# Side-chain changes in a minibinder against a Polyangium STAS/SEC14 domain-containing protein

Target sequence: MPPDLSTPLHEADGFCRAGRHTYRCESAGIVFIRLGGDLFEDDVTAFFDAFAGLCDTSERGHVFWLVDLGRLGVITPGARTRAAKTPVRRENKGMVLFNGTFRQRMAVTLVDKATSLLQPQAPPLVSVSSEAEARAWIDKRRRELEARPLSA

Starting binder sequence: MSFEEFQKEAKEKYKNASDPEELFNILYDIIIEGGVNVEDDEDFEEALEFSAEAIEAMEKRAAKMQKRRRRQ

Co-folded model of the target and the binder:
Amino acid sequence: MPPDLSTPLHEADGFCRAGRHTYRCESAGIVFIRLGGDLFEDDVTAFFDAFAGLCDTSERGHVFWLVDLGRLGVITPGARTRAAKTPVRRENKGMVLFNGTFRQRMAVTLVDKATSLLQPQAPPLVSVSSEAEARAWIDKRRRELEARPLSA
Amino acid sequence: MSFEEFQKEAKEKYKNASDPEELFNILYDIIIEGGVNVEDDEDFEEALEFSAEAIEAMEKRAAKMQKRRRRQ
Repeated sequence: MPPDLSTPLHEADGFCRAGRHTYRCESAGIVFIRLGGDLFEDDVTAFFDAFAGLCDTSERGHVFWLVDLGRLGVITPGARTRAAKTPVRRENKGMVLFNGTFRQRMAVTLVDKATSLLQPQAPPLVSVSSEAEARAWIDKRRRELEARPLSA
Repeated sequence: MSFEEFQKEAKEKYKNASDPEELFNILYDIIIEGGVNVEDDEDFEEALEFSAEAIEAMEKRAAKMQKRRRRQ
């Protein structure tokens, strides 16, 4: 694995496919998803399997979702149910979505608000305008979470 | 199941639910189905309004329970 040096999920320099979507596990502890149409249960299962795998192998213990909403179609009932029933991993330190429509951004806001009432320790759910902004958010949050011990 | 039938069932579950987590799950279903999947702006706005009302109810319940604990 020449430039990324990680052994995260398969082919770290490229994207894997899940249905109409693509995703990539990055050595920095990011599962990057590019939604490409309707979202089905099996797609969500693949994403959670990738996320769990990265969590299981992460030495830092901080893993993020990075999601491109630009081509999201319908979220099928099976996909919705699968996502809602999956327990949140403690390595999950946030989900940042970008390229969403106004409706999608409002939905993210409402879900985040409702989650905050029920689980105040839940990781942040944030919508931003671009991939660059999303990655900047992740970098900032990672620095805030990691106190760098000088003796480590 | 049609969207109309889904909405009717979701409202009925909401009316009968007393557990905050169950209320959240019903609300989550409504937000995604009515907010993301629906194409009609009025249906979207109705899902938003219902969701906001449900969130307000959850806030009131949480605040009321917290007040009772603090007083005794």

The target was a STAS/SEC14 domain-containing protein from Polyangium, or possibly one domain of it. The site combined a largely hydrophobic helical face, running from Arg103 to Leu118, with a loop bearing Val74 and Ile75 and a nearby helix bearing Arg80.

The 72-residue binder initially engaged it mainly through helix 2. Binder Phe24, Tyr28 and Ile31 lay along the helical face, Asp29 paired with target Arg80, and binder Ile32, Val36 and Asn37 met the loop. Helix 3 added contacts from target Arg103 to Leu117.

All structures and binding effects described here were computed, not measured. Each round mutated the best design so far, called the template.

## The arginines and the helical face

Round 1 combined F6Y, E33Y and E39Y, and binding was expected to be far weaker than the template's. The variant could not be placed reliably on the target. Binder Glu39 had made a backbone hydrogen bond to target Arg103, binder Glu33 had grazed target Arg80, and binder Phe6 had made no stable contact. Removing acidic groups near the arginines may have hurt, but no mutation was isolated.

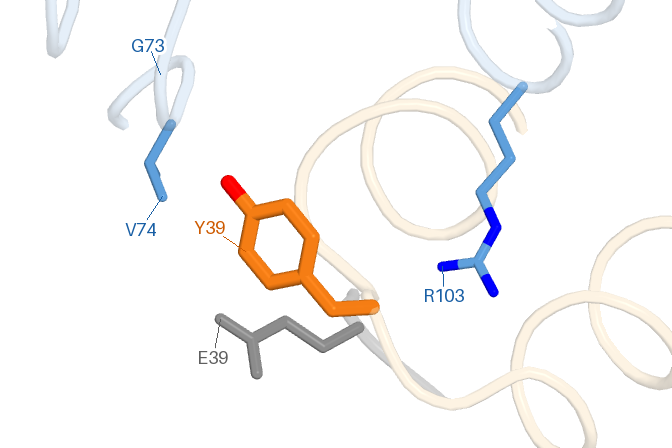
E39Y beside target Gly73, Val74 and Arg103, with the old side chain in gray, the new one in orange and target residues in blue. Here and below, any dashes link polar atoms that lie close in one sampled model; the description keeps to bonds found in a majority of the models.

In round 2, Y28W, G35A and A52L increased the binder's predicted affinity. Binder Trp28 kept the tyrosine's contacts with target Arg80 and Val111 and added a hydrogen bond to the Arg80 backbone. Binder Ala35 newly met target Ala107, while Leu52 in helix 3 reached target Leu110. Fuller coverage of the nonpolar face plausibly helped, and all three mutations entered the template.

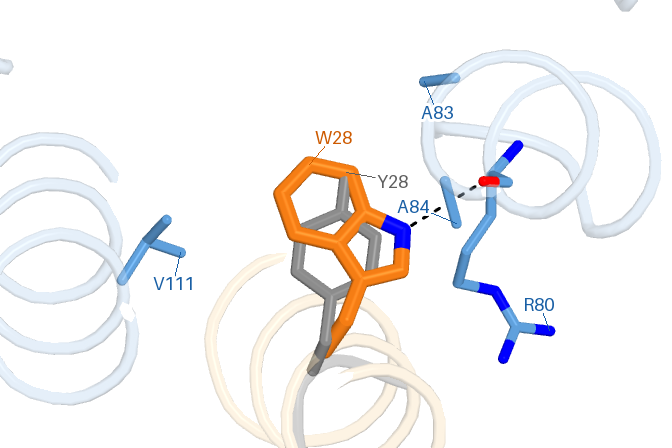
Y28W with target Arg80, Ala83, Ala84 and Val111.

Round 3 compared W28M, L48T and A62G with the template, and modelled binding was judged equivalent. Binder Met28 retained target Val111 but lost Arg80, binder Thr48 retained target Met106 but lost Leu110, and position 62 stayed outside the interface. The tryptophan's hydrogen bond thus seemed dispensable in this combination. The template was kept.

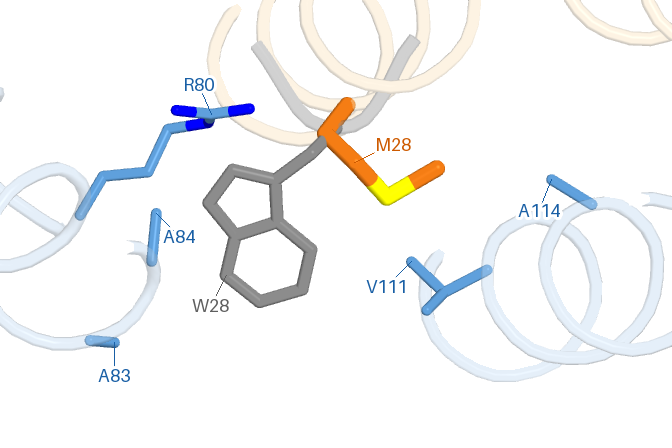
W28M with target Arg80, Ala84, Val111 and Ala114.

For the P20L variant of round 4, binding was expected to be stronger than the template's. Leu20, in binder helix 2, only brushed target Leu117 and Leu118. Elsewhere, binder Met58 traded target Leu118 for Ala114, and binder Leu52 loosened from target Leu110. Because proline lacks a backbone amide hydrogen, leucine may have helped by adjusting the helix more than by direct contact. P20L was carried forward.

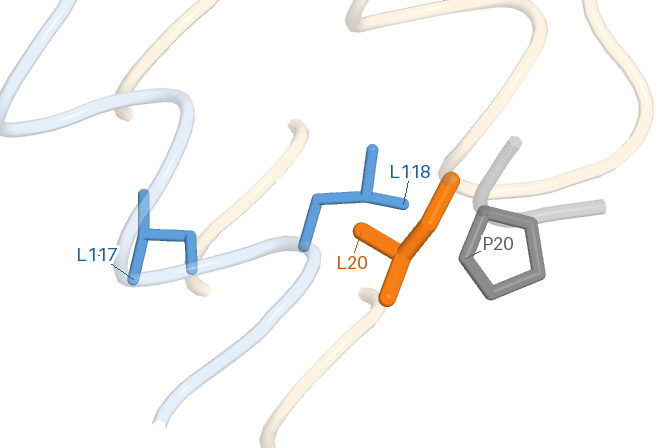
P20L with target Leu117 and Leu118.

## The Ile75 loop and other binder positions

In round 5, I31A, V36L and N37Q sharply decreased predicted affinity, and no dependable model of the complex emerged. In the template, binder Ile31 covered target Ala107, Leu110 and Val111, while binder Val36 rested on target Ile75 and binder Asn37 hydrogen-bonded to its backbone. Disturbing any of these could have contributed.

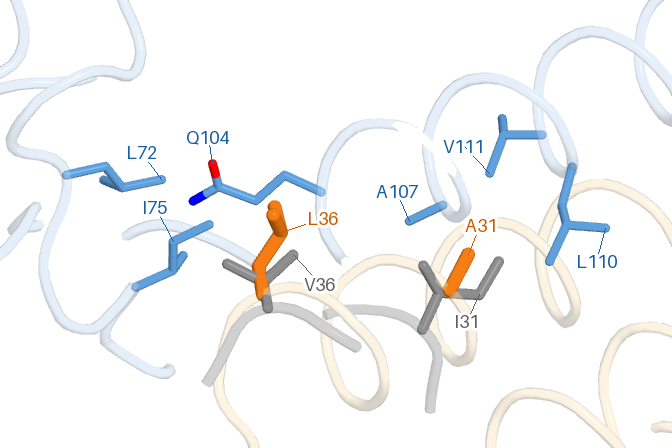
I31A and V36L with target Ile75, Ala107, Leu110 and Val111.

Round 6 assessed V36L alone, and its computed binding was judged worse. Binder Leu36 still touched target Ile75 and also reached Gln104 and Ala107. The added contact brought no benefit, suggesting that this space between loop and helix suited the more compact valine.

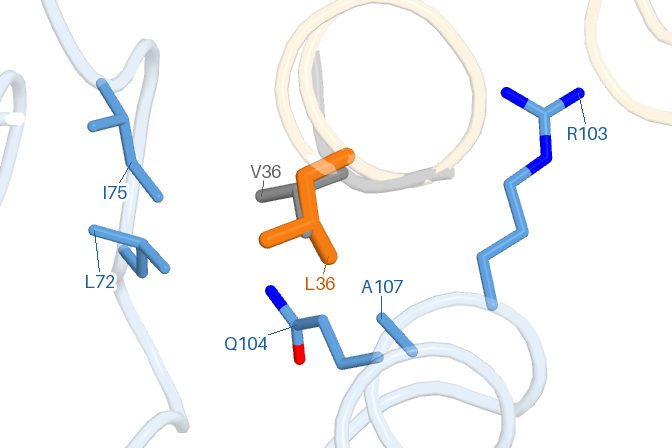
V36L with target Leu72, Ile75, Gln104 and Ala107.

With D29W, N37F and I55W in round 7, binding was expected to be much weaker, and the binder's placement became uncertain. Aromatic rings replaced the binder's salt-bridging partner for target Arg80, its hydrogen-bonding partner for target Ile75, and an isoleucine lying against target Leu110 and Lys113. Lost polar pairing and excess bulk were both plausible causes.

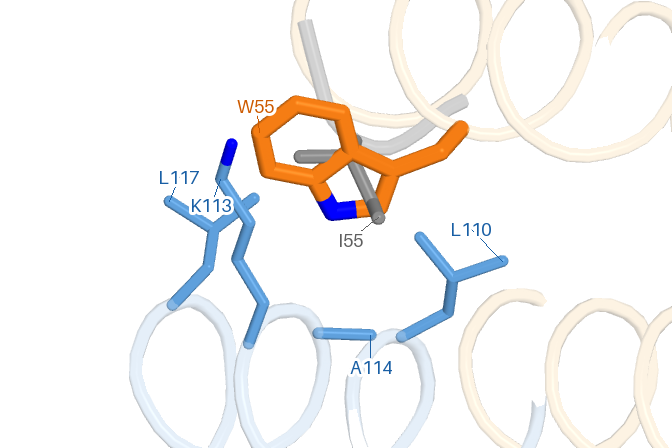
I55W with target Leu110, Lys113, Ala114 and Leu117.

In round 8, A10K did not appreciably alter predicted affinity. Neither alanine nor lysine at this helix 1 position made lasting contact with the target, and the mutation was not retained.

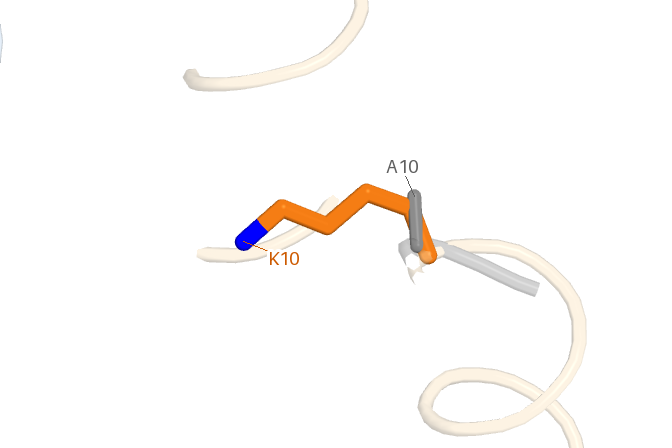
A10K, with no target residue near enough to be drawn.

Round 9 set F24L, D41Y and I55L against the template, and modelled binding was judged far worse. Binder Tyr41 lost the aspartate's salt bridge to target Arg103, whereas both new leucines stayed on the helical face. Binder Trp28 moved from target Arg80 to Thr115, and binder Asn37 lost its packing against target Ile75. The missing charge pair may have let the binder shift, although the mutations were not separated.

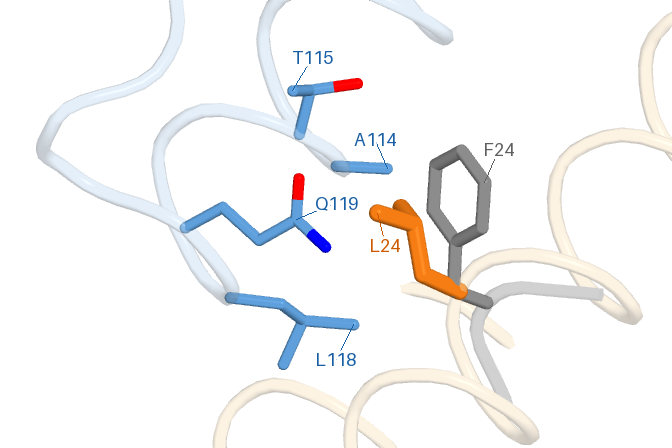
F24L with target Ala114, Thr115, Leu118 and Gln119.

For N37S in round 10, far weaker binding was expected, and no bound arrangement could be assigned with confidence. Binder Asn37 had lain against the target loop at Val74 and hydrogen-bonded to the Ile75 backbone. Serine is also polar, but was probably too short to do the same. This single mutation marked the asparagine as a likely anchor, whose loss could also account for rounds 5 and 7.

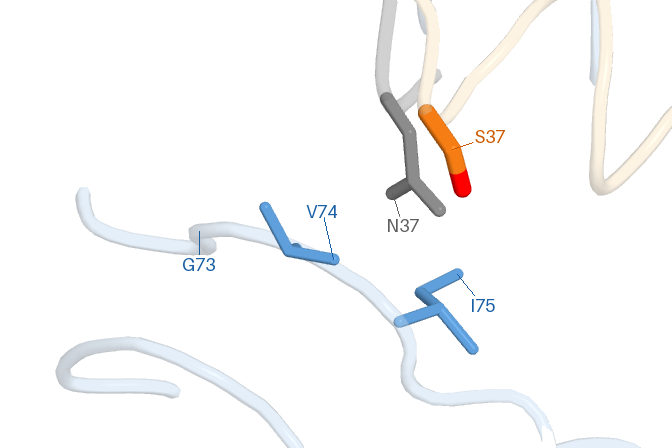
N37S with target Gly73, Val74 and Ile75.

In round 11, V36R greatly decreased predicted affinity and left the binding geometry unresolved. A long, charged side chain replaced the binder valine beside target Ile75. Together with V36L, this suggested little room for larger residues, perhaps with a further cost for burying a charge.

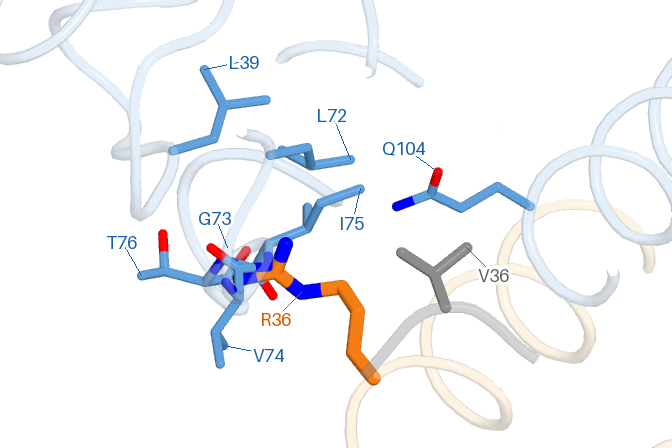
V36R laid onto the template's pose, with target Leu72, Val74, Ile75 and Gln104.

## The Leu118 end of the face and the charged margins

Round 12 evaluated E21M, and computed binding was judged equivalent to the template's. Binder Met21 settled against target Leu118, which the glutamate had only skimmed. Extra nonpolar contact at this edge apparently added little, and Glu21 was kept.

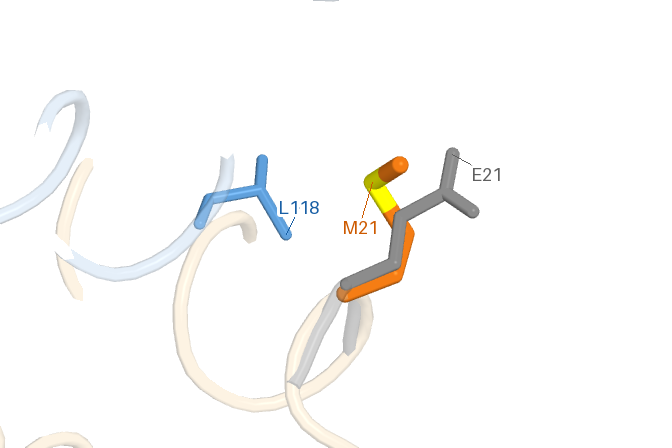
E21M with target Leu118.

For F6Y, D29E and M58L in round 13, binding was expected to be far weaker. Binder Glu29 still touched target Arg80 but formed no salt bridge, despite keeping the charge. Binder Leu58 gave up the methionine's contacts with target Ala114 and Leu117, and binder Tyr6 made no stable contact. Other contacts rearranged, with binder Phe24 exchanging target Ala114 for Ala84. Side-chain length at 29 or 58 may have mattered, but F6Y, shared with round 1, could not be excluded.

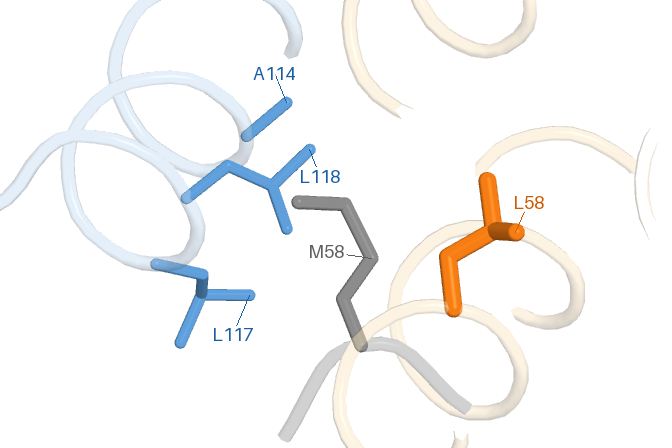
M58L with target Ala114, Leu117 and Leu118.

In round 14, F24Y, I32V and D40E decreased predicted affinity. Binder Tyr24 added a hydrogen bond to target Thr115, binder Val32 kept target Ile75 and Arg80, and Glu40 in the binder loop remained at the fringe of target Arg103. Binder Ala35 gained packing, Phe44 changed partners, and Asp29 and Asn37 lost packing against target Arg80 and Ile75, respectively. Those losses may have outweighed the gains.

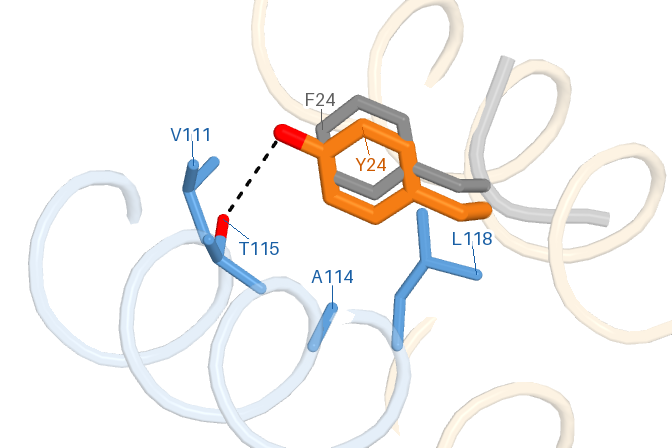
F24Y with target Val111, Ala114, Thr115 and Leu118.

Round 15 compared N25D, F44Y and A57R with the template, and modelled binding was judged better. Binder Tyr44 stayed against target Arg103 but no longer met Phe102, and binder Leu48 lost target Met106. Positions 25 and 57 had no persistent target contact before or after. The contacts did not explain the gain, and all three mutations were carried forward.

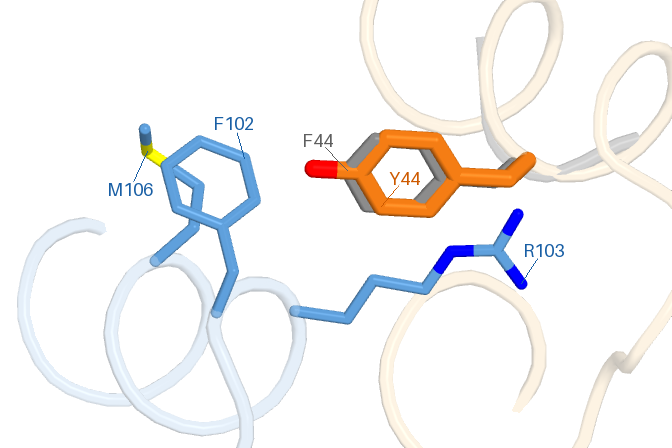
F44Y with target Phe102, Arg103 and Met106.

With E21K, F24Y and I31A in round 16, binding was expected to be much weaker than the new template's. Binder Lys21 lay against target Leu118, and binder Tyr24 hydrogen-bonded to target Thr115. Binder Ala31, however, lost target Val111 and scarcely reached Ala107 and Leu110, while binder Trp28 and Asp29 loosened around target Arg80. A cavity at the centre of the interface was a plausible cause.

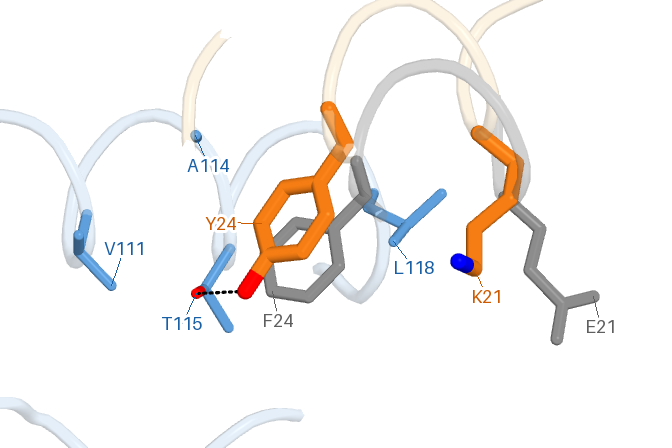
F24Y and E21K with target Val111, Ala114, Thr115 and Leu118.

In round 17, E21K, F24Y and I32V left predicted affinity essentially unaltered, and the template stood. Binder Lys21 and Tyr24 behaved as before, and the smaller Val32 still reached target Ile75 and Arg80. The comparison implicated I31A in round 16. It also suggested that the loss in round 14 arose from D40E or depended on the earlier template.

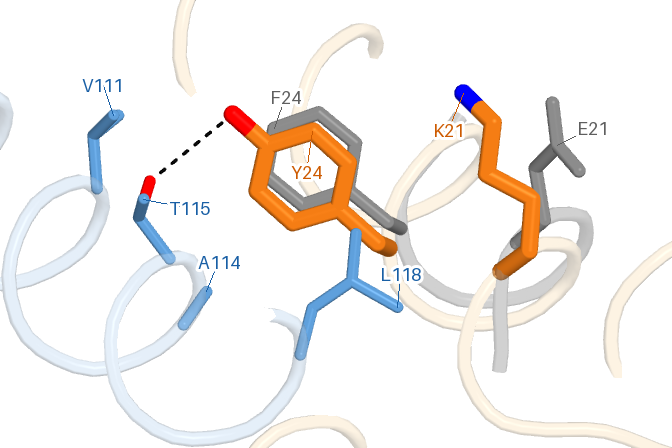
F24Y and E21K near target Val111, Ala114, Thr115 and Leu118.

Round 18 assessed F24Y alone, and computed binding was judged equivalent. The binder's ring remained against target Ala114, Thr115 and Leu118, with an added hydrogen bond to Thr115. That bond may only have repaid the cost of removing water from the hydroxyl. Phe24 was retained.

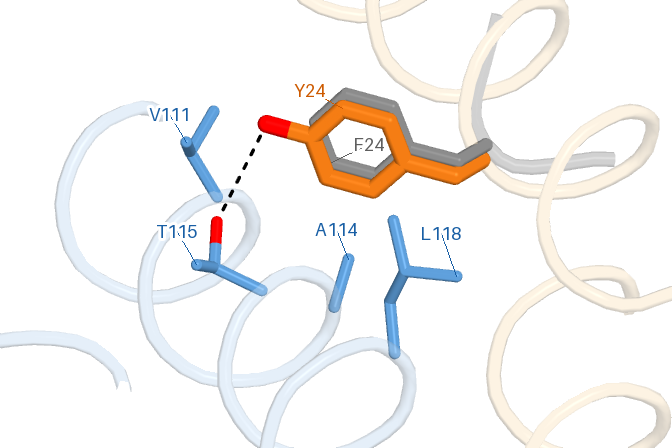
F24Y beside target Val111, Ala114, Thr115 and Leu118.

For D29N, Y44A and L52E in round 19, weaker binding was expected. Binder Asn29 replaced the salt bridge to target Arg80 with a hydrogen bond, and binder Ala44 offered target Arg103 only a methyl group. Binder Glu52 brought a charged side chain against target Leu110, and binder Leu27 lost target Ala114. Any of these could have contributed.

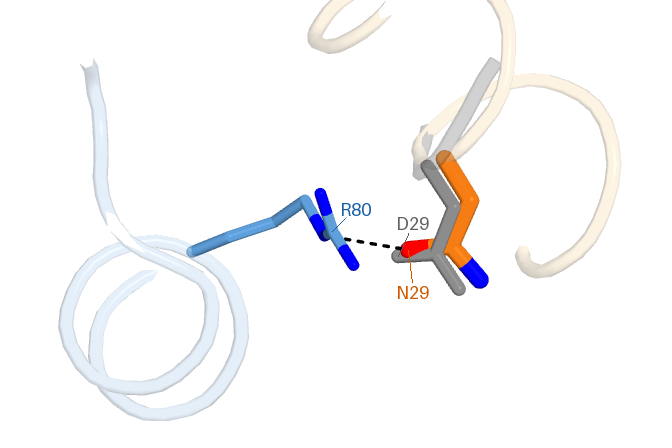
D29N with target Arg80.

## The interface as a whole

The best design came from round 15 and carried P20L, N25D, Y28W, G35A, F44Y, A52L and A57R. Its interface was modelled with confidence, and its predicted binding was far better than the starting design's.

Final binder sequence: MSFEEFQKEAKEKYKNASDLEELFDILWDIIIEGAVNVEDDEDYEEALEFSLEAIERMEKRAAKMQKRRRRQ

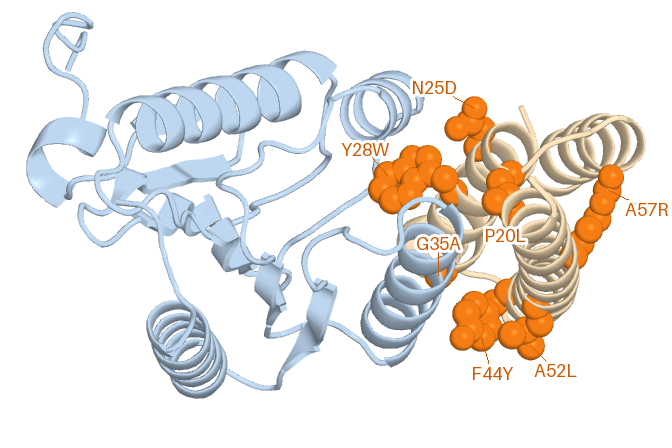
The final complex, with the target in pale blue, the binder in pale orange and side chains that differ from the start as orange spheres.

The predictions favored a hydrophobic binder helix held by well-fitted polar contacts. The clearest requirements lay at the target's Ile75 loop: asparagine at binder position 37 to bond with the backbone, and a compact valine at 36. Along the helical face, they favored isoleucine's bulk at 31, a large nonpolar residue at 28, phenylalanine or tyrosine at 24, and leucine over proline at 20. On evidence from combined mutations only, they also favored binder Asp29 and Asp41 opposite target Arg80 and Arg103, and binder Met58 against target Ala114 and Leu117.

The predictions argued against replacing binder Asn37, enlarging Val36, truncating Ile31 or, less certainly, disrupting the aspartate salt bridges. Extra contacts with target Thr115 or Leu118 brought no predicted gain by themselves.